Nanobody variants against a PqqD family chaperone from Actinomyces

A tyrosine on a β-strand marks the binding site on this target, a lasso peptide biosynthesis PqqD family chaperone from Actinomyces. Around it lie aliphatic side chains, a tryptophan and a histidine, bordered by loops. The sequence shown may be one domain of the protein.

Target: MANKKAAPLRVQTDYGEVALAPKSGKYWHLNSTAAQILDELQSGGDARSATDALVATYGISAEQASRDVASTIASLHREGLV

Starting nanobody (VHH): QVQLVESGGGLVQAGGSLRLSCTASGRTSGIIFMAWFRQAPGKEREFLATVSWSGTSTYYMDSVKGRFTISRDKGKNTVYLQMDSLKPEDTAVYYCTALEVGEDLTEYWGQGTQVTVSS

This is the structural model for those sequences.
Amino acid sequence: MANKKAAPLRVQTDYGEVALAPKSGKYWHLNSTAAQILDELQSGGDARSATDALVATYGISAEQASRDVASTIASLHREGLV
Amino acid sequence: QVQLVESGGGLVQAGGSLRLSCTASGRTSGIIFMAWFRQAPGKEREFLATVSWSGTSTYYMDSVKGRFTISRDKGKNTVYLQMDSLKPEDTAVYYCTALEVGEDLTEYWGQGTQVTVSS
């Protein structure tokens, strides 16, 4: 996993978090679930560790968390944030 | 509404330096980032660098890192792009942008300023 310099720039706002896609220069709102998953990936985690984090935060099943992680990573990829 | 006006473009020799300025006017209270893009003839628009409105966070594309510096003057609602070690390949129209946060994100664009680097 690339270090912090390869990661999108992120800033907190009164309307939630906004992330910059580094290749395109486009900006996206991040909801709290997406932000948590991105935090995990950027700190060296993977889909499994992100799944564990969602289970811990939201108390959902590992199966549901795994699906949510997969869906969110796909969206982050399309947005250029991973 | 926010209006952006770029200045400082022109003709410069390869190896030279140029400083672009962009001043935001209008209602700027919701602006969270300012950025520079460029577009050379026949090429896609290229993102170069961004700086947070507070001036504390910056990001640069690898193509310009080490040669270009983005900075803010908060007192003047102005963002700068200091361009050093210019190459003919840097010839382009340079655009200033600003991102306004709300329920949706709104991106404002300046009219652009031409930079021409001669060998």

Numbering runs sequentially along each chain and follows no antibody scheme. All structures and outcomes are computed, and none has experimental confirmation.

In the starting model, target Y27 is met by the nanobody's F33, L99 and L105 and forms a hydrogen bond with its T50. The CDR3 backbone hydrogen-bonds to target H29, while CDR2 and framework residues cover target L20 and the loop from P22 to S24. Every mutation is in the nanobody, and each variant is built on the running best, initially the starting design.

1. I32L+L105Y has a negative predicted binding outlook. In the running best, I32 in CDR1 rests on target T13 and V18, and L105 in CDR3 lies against target V18, Y27, W28 and H29. The variant cannot be placed reliably, so its contacts are unknown. Shifting the branch point at 32 or adding a bulky ring at 105 could each spoil the fit, and the pair does not separate them.

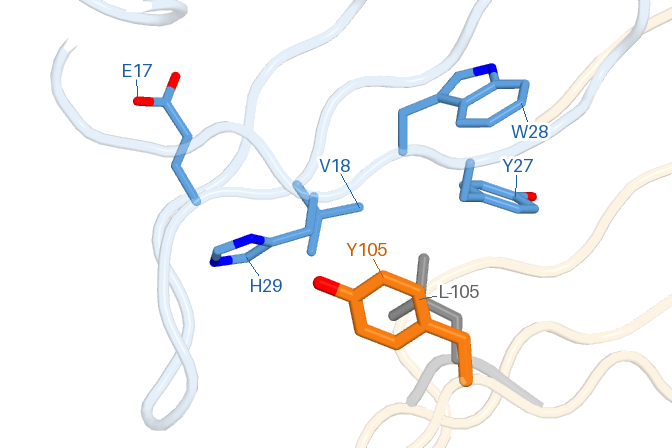
L105Y is shown near target V18, Y27, W28 and H29, with the old side chain gray, the new one orange and target residues blue. Dashes in these pictures mark polar contacts in a single prediction; the text follows the consensus of the predictions, so the two can differ.

2. The E100R+E107P variant is predicted to be a weaker binder than the running best. Both positions are in CDR3, where E100 has no consistent target contact and E107 only grazes target G25 and Y27. No dependable binding mode emerges, and such marginal contacts do not explain why. The added positive charge or proline's restricted backbone may disturb the loop.

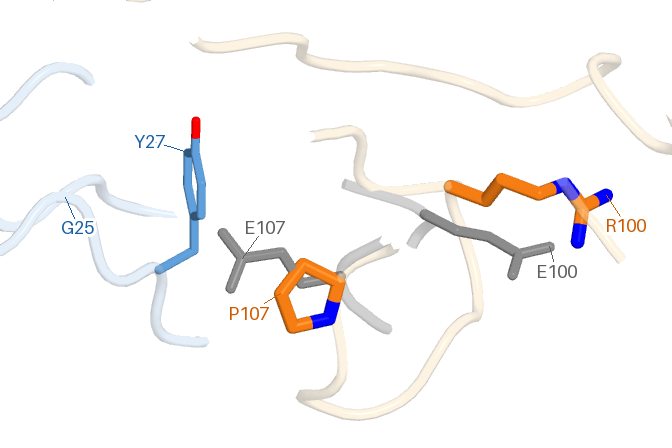
E100R+E107P is shown near target G25 and Y27, with the variant overlaid on the earlier pose.

3. E103W against the running best is roughly a tie in predicted binding. E103 in CDR3 leans on target Y15 and hydrogen-bonds to target H29 through its backbone. Tryptophan keeps the bond but gives up the Y15 contact, which suggests that the main chain matters more here than the side chain. E103 stays.

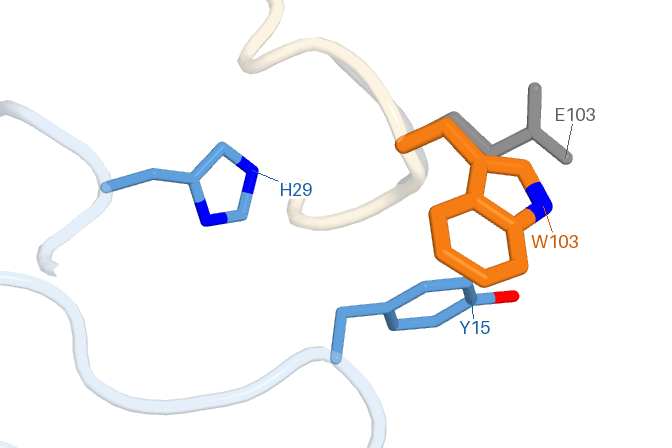
E103W is shown with target Y15 and H29.

4. Y59H has a positive predicted binding outlook. Y59 in CDR2 sits against target L20 and P22. Histidine retains that packing, adds target L9 and forms a hydrogen bond to the backbone of target P22. The smaller ring probably fits closer to this loop, placing a nitrogen within reach of the main chain. This variant becomes the running best.

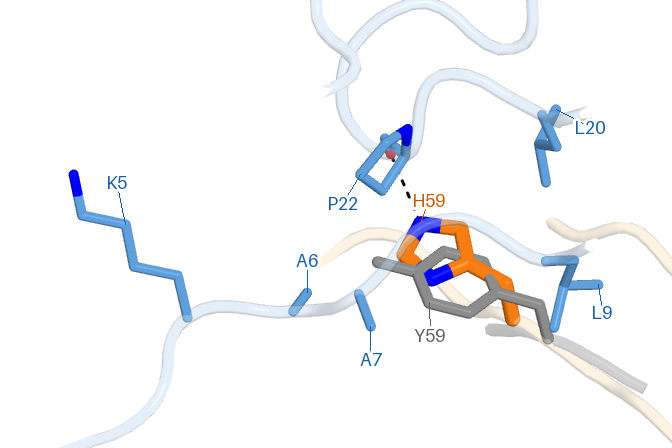
Y59H is shown with target residues including L9, L20 and P22.

5. The H59Y+L105F variant is predicted to be a much weaker binder than the running best. It removes the histidine that bonds to target P22 and puts a ring where L105 meets target V18, Y27, W28 and H29. Its placement is uncertain. Since the sequence is simply the starting design with L105F, the phenylalanine is the likely cause of that uncertainty, though the reversion probably adds to the loss.

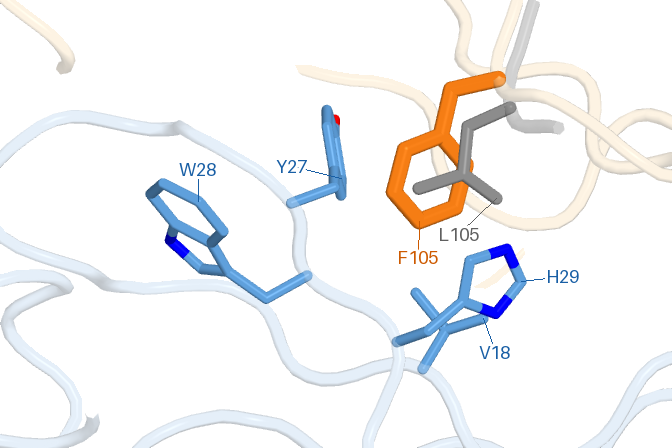
L105F is shown with target V18, Y27, W28 and H29.

6. A35M against the running best leaves the predicted advantage with the running best. A35, at the end of CDR1, makes glancing contact with target Y27, and methionine instead brushes target L20 and G25. Nanobody I32 gains target V11, but the backbone bonds from G102 and K103's predecessor position are not retained: neither G102 nor E103 reaches target H29 with a hydrogen bond. The longer side chain seems to shift the interface enough to unseat CDR3.

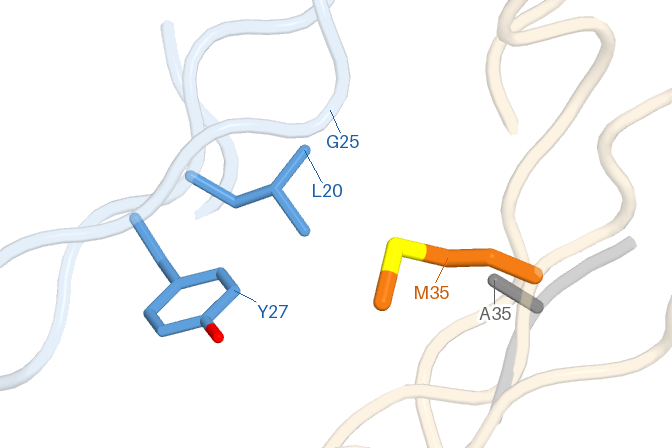
A35M is shown with target L20, G25 and Y27.

7. L105Y alone has a strongly negative predicted binding outlook. Leucine's fit against target V18, Y27, W28 and H29 gives way to a complex with no well-defined arrangement. This mutation is therefore sufficient to disrupt the modelled interface and could account for the result of variant 1. A long, rigid ring probably cannot occupy the space that suits leucine.

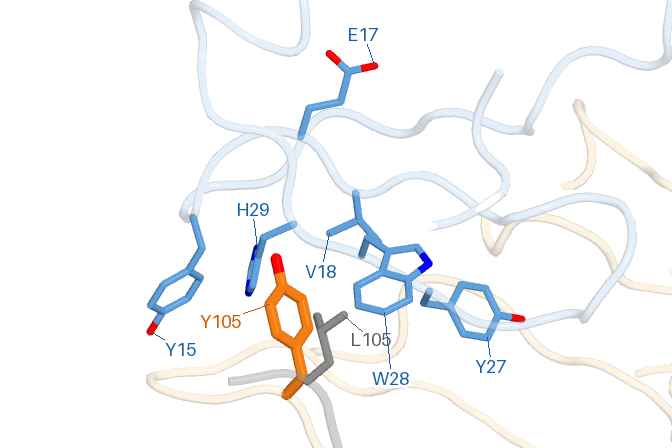
L105Y is shown near target V18, Y27, W28 and H29, with the variant overlaid on the earlier pose.

8. The F33W variant is expected to be a weaker binder than the running best. F33 in CDR1 lies on a hydrophobic patch formed by target L9, V11 and Y27. With tryptophan, the nanobody has no reliable position on the target. Both side chains are aromatic, so the larger size of the indole, or its polar NH, is the plausible problem.

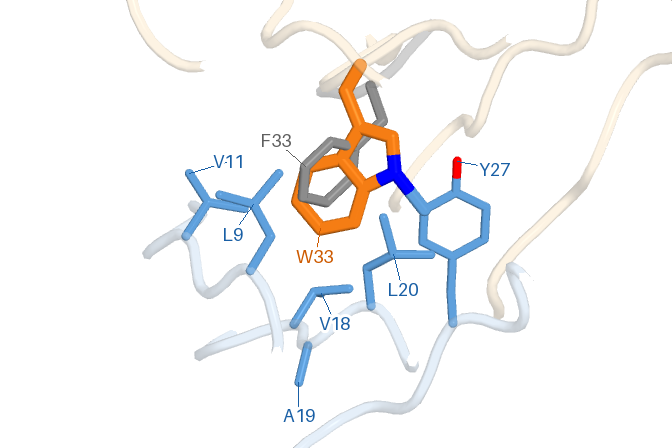
F33W is shown with target residues including L9, V11, L20 and Y27.

9. V101Y+L105D against the running best gives a large predicted advantage to the running best. V101 in CDR3 contacts target T13 and Y15, and L105 covers target V18 and its aromatic neighbors. The variant's contacts cannot be assigned. Burying aspartate in place of leucine would be costly, but the larger side chain at 101 may also contribute.

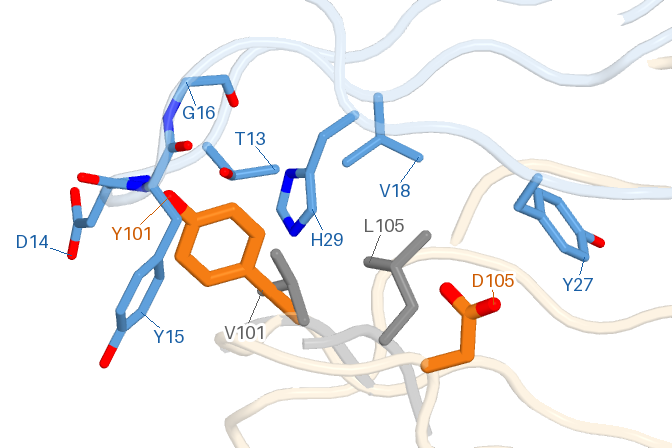
V101Y+L105D is shown near target T13, Y15, V18, Y27 and H29, with the variant overlaid on the earlier pose.

10. D104R has a neutral predicted binding outlook. Aspartate and arginine at this CDR3 position each make only light contact with target H29. That a charge reversal has so little effect suggests a side chain facing mostly into solvent. D104 stays.

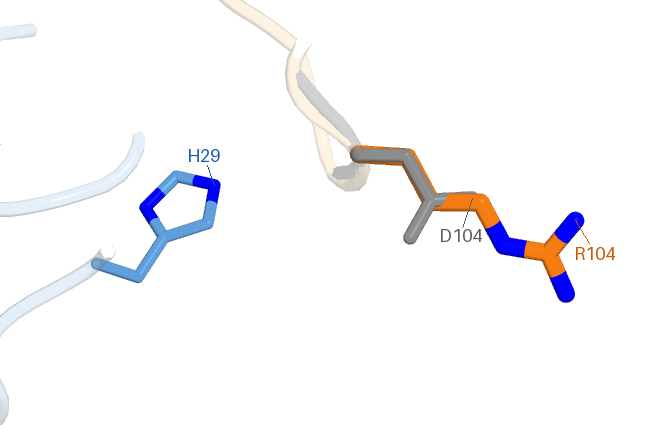
D104R is shown beside target H29.

11. The F33H+L105F variant is predicted to be a far weaker binder than the running best. F33 and L105 both contact target Y27, and with both replaced the complex is poorly defined. Histidine brings polarity to the patch at target L9 and V11, while phenylalanine at 105 is already suspect from variant 5. The share due to F33H is unknown.

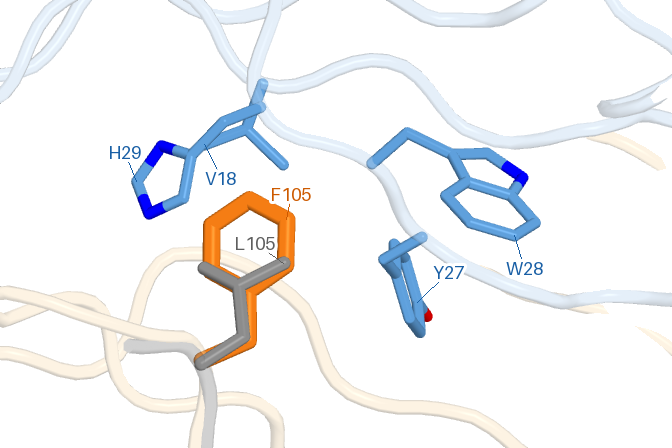
L105F is shown near target V18, Y27, W28 and H29, with the variant overlaid on the earlier pose.

12. S52V+T58V against the running best gives the predicted advantage to the variant. In CDR2, S52 only skims target V11, whereas valine settles against both target L9 and V11. Position 58 remains at the fringe of target L9, and nanobody S57 loses its contact with that residue. Better hydrophobic coverage from V52 is a reasonable explanation, although neither mutation is tested alone. Both carry forward, alongside H59.

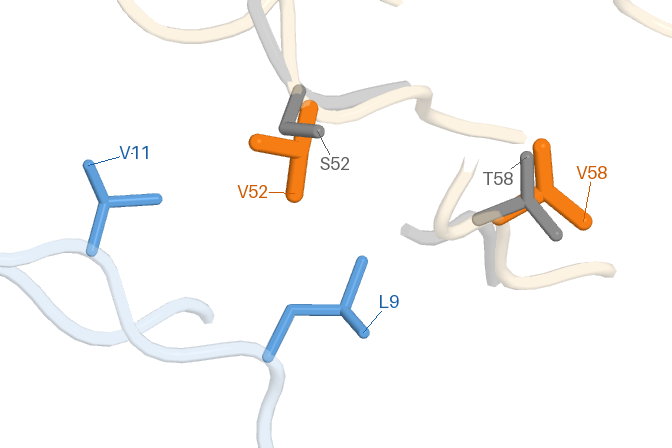
S52V+T58V is shown with target L9 and V11.

13. F33Q+L105R has a strongly negative predicted binding outlook. In the running best, F33 now reaches target L20 as well as L9, V11 and Y27, and L105 still lies against target V18, Y27, W28 and H29. No trustworthy arrangement is found for the variant. An amide and a charged group would both have to shed water to occupy these largely nonpolar surfaces, so either could be responsible.

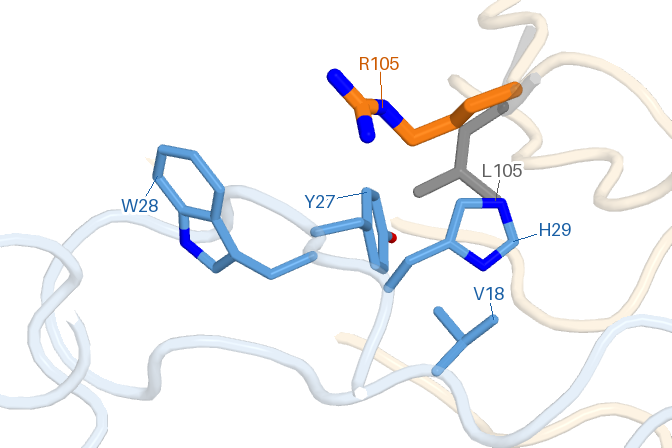
L105R is shown near target V18, Y27, W28 and H29, with the variant overlaid on the earlier pose.

14. The A35G+E103K variant is predicted to be a stronger binder than the running best. Glycine gives up alanine's slight contact with target Y27. Lysine loses target Y15 but keeps the backbone bond to target H29. Elsewhere, contacts seen in the starting design return: framework F37 with target G25, framework F47 with target L20, and the hydrogen bond from T50 to target Y27. Removing bulk at 35 may let this face sit closer, consistent with the loss on methionine, but the charge reversal at 103 may also help. Both mutations join the running best.

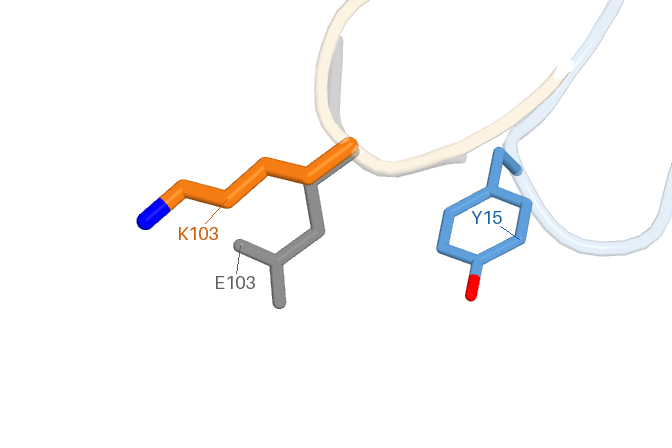
E103K is shown beside target Y15.

15. F33L+L99P against the running best leaves the running best far ahead in predicted binding. F33 spans target L9, V11, L20 and Y27, and L99 in CDR3 also rests on target Y27. The variant has no settled position. Leucine may cover too little of the patch, and proline may distort the base of CDR3, but their effects cannot be separated.

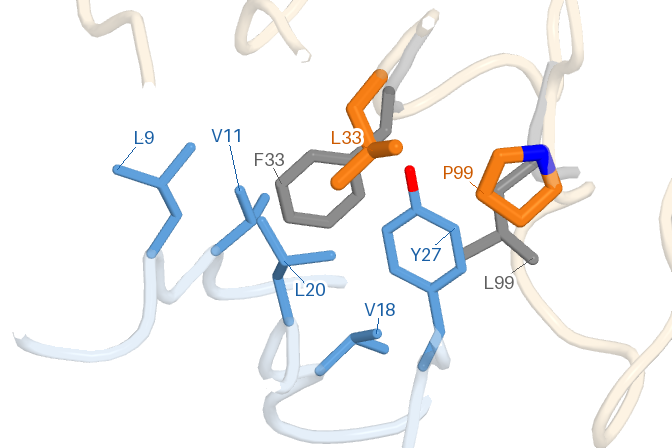
F33L+L99P is shown near target L9, V11, V18, L20 and Y27, with the variant overlaid on the earlier pose.

16. T50D+V101L has a strongly negative predicted binding outlook. T50 in CDR2 contacts target L20 and hydrogen-bonds to target Y27, while V101 meets target T13 and Y15. The variant docks differently, with D50 forming a salt bridge to target R78 and L101 against target L41, A47 and I73. These contacts come with the move and do not make up for it. A charge beside target L20 may disfavor the original site, though V101L is not excluded.

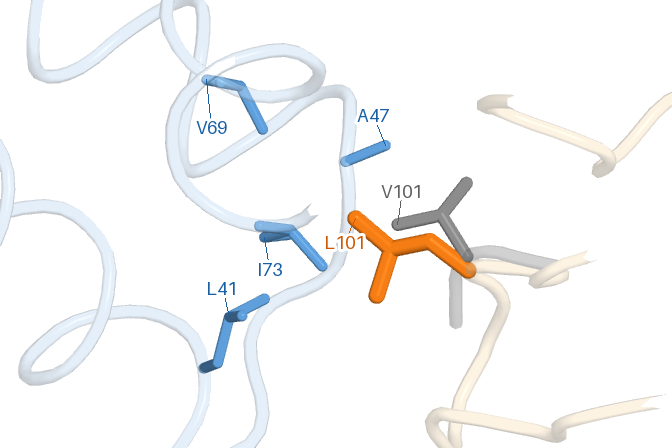
V101L is shown with target L41, A47, V69 and I73, with the earlier binder overlaid on the new pose.

The best design overall is variant 14, which carries A35G+S52V+T58V+Y59H+E103K. Its interface is modelled with confidence, and its predicted binding is far better than that of the starting design.

Final nanobody: QVQLVESGGGLVQAGGSLRLSCTASGRTSGIIFMGWFRQAPGKEREFLATVVWSGTSVHYMDSVKGRFTISRDKGKNTVYLQMDSLKPEDTAVYYCTALEVGKDLTEYWGQGTQVTVSS

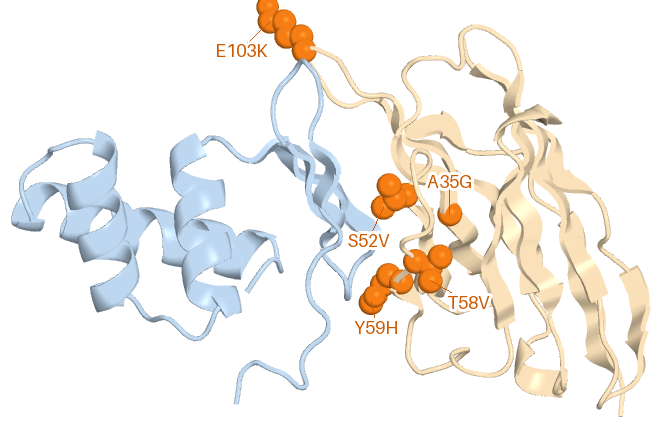
The final complex is shown with the target pale blue, the nanobody pale orange and the side chains that differ from the start as orange spheres.

The predictions favor a binder that surrounds target Y27 with closely fitting, mostly nonpolar side chains. The clearest preferences are for leucine at nanobody position 105, against target V18, Y27, W28 and H29, and phenylalanine at 33, over target L9, V11, L20 and Y27. Every variant altering either fares worse, although only L105Y and F33W are tested singly against the running best. Nanobody I32, L99, V101 and the hydrogen-bonding T50 complete this core, with framework F37, F47 and M61 covering target K23 to G25.

Around the core, the predictions favor histidine at 59 for the backbone of target P22, a small side chain at 35 and probably valine at 52 for target L9 and V11. They also favor keeping the backbone of positions 102 and 103 bonded to target H29, while the side chains at 103 and 104 appear tolerant of change. The changes to avoid are added bulk at 33, 35 or 105 and, on the less certain evidence of paired mutations, polar or charged replacements at 33, 50 or 105 and prolines at either end of CDR3.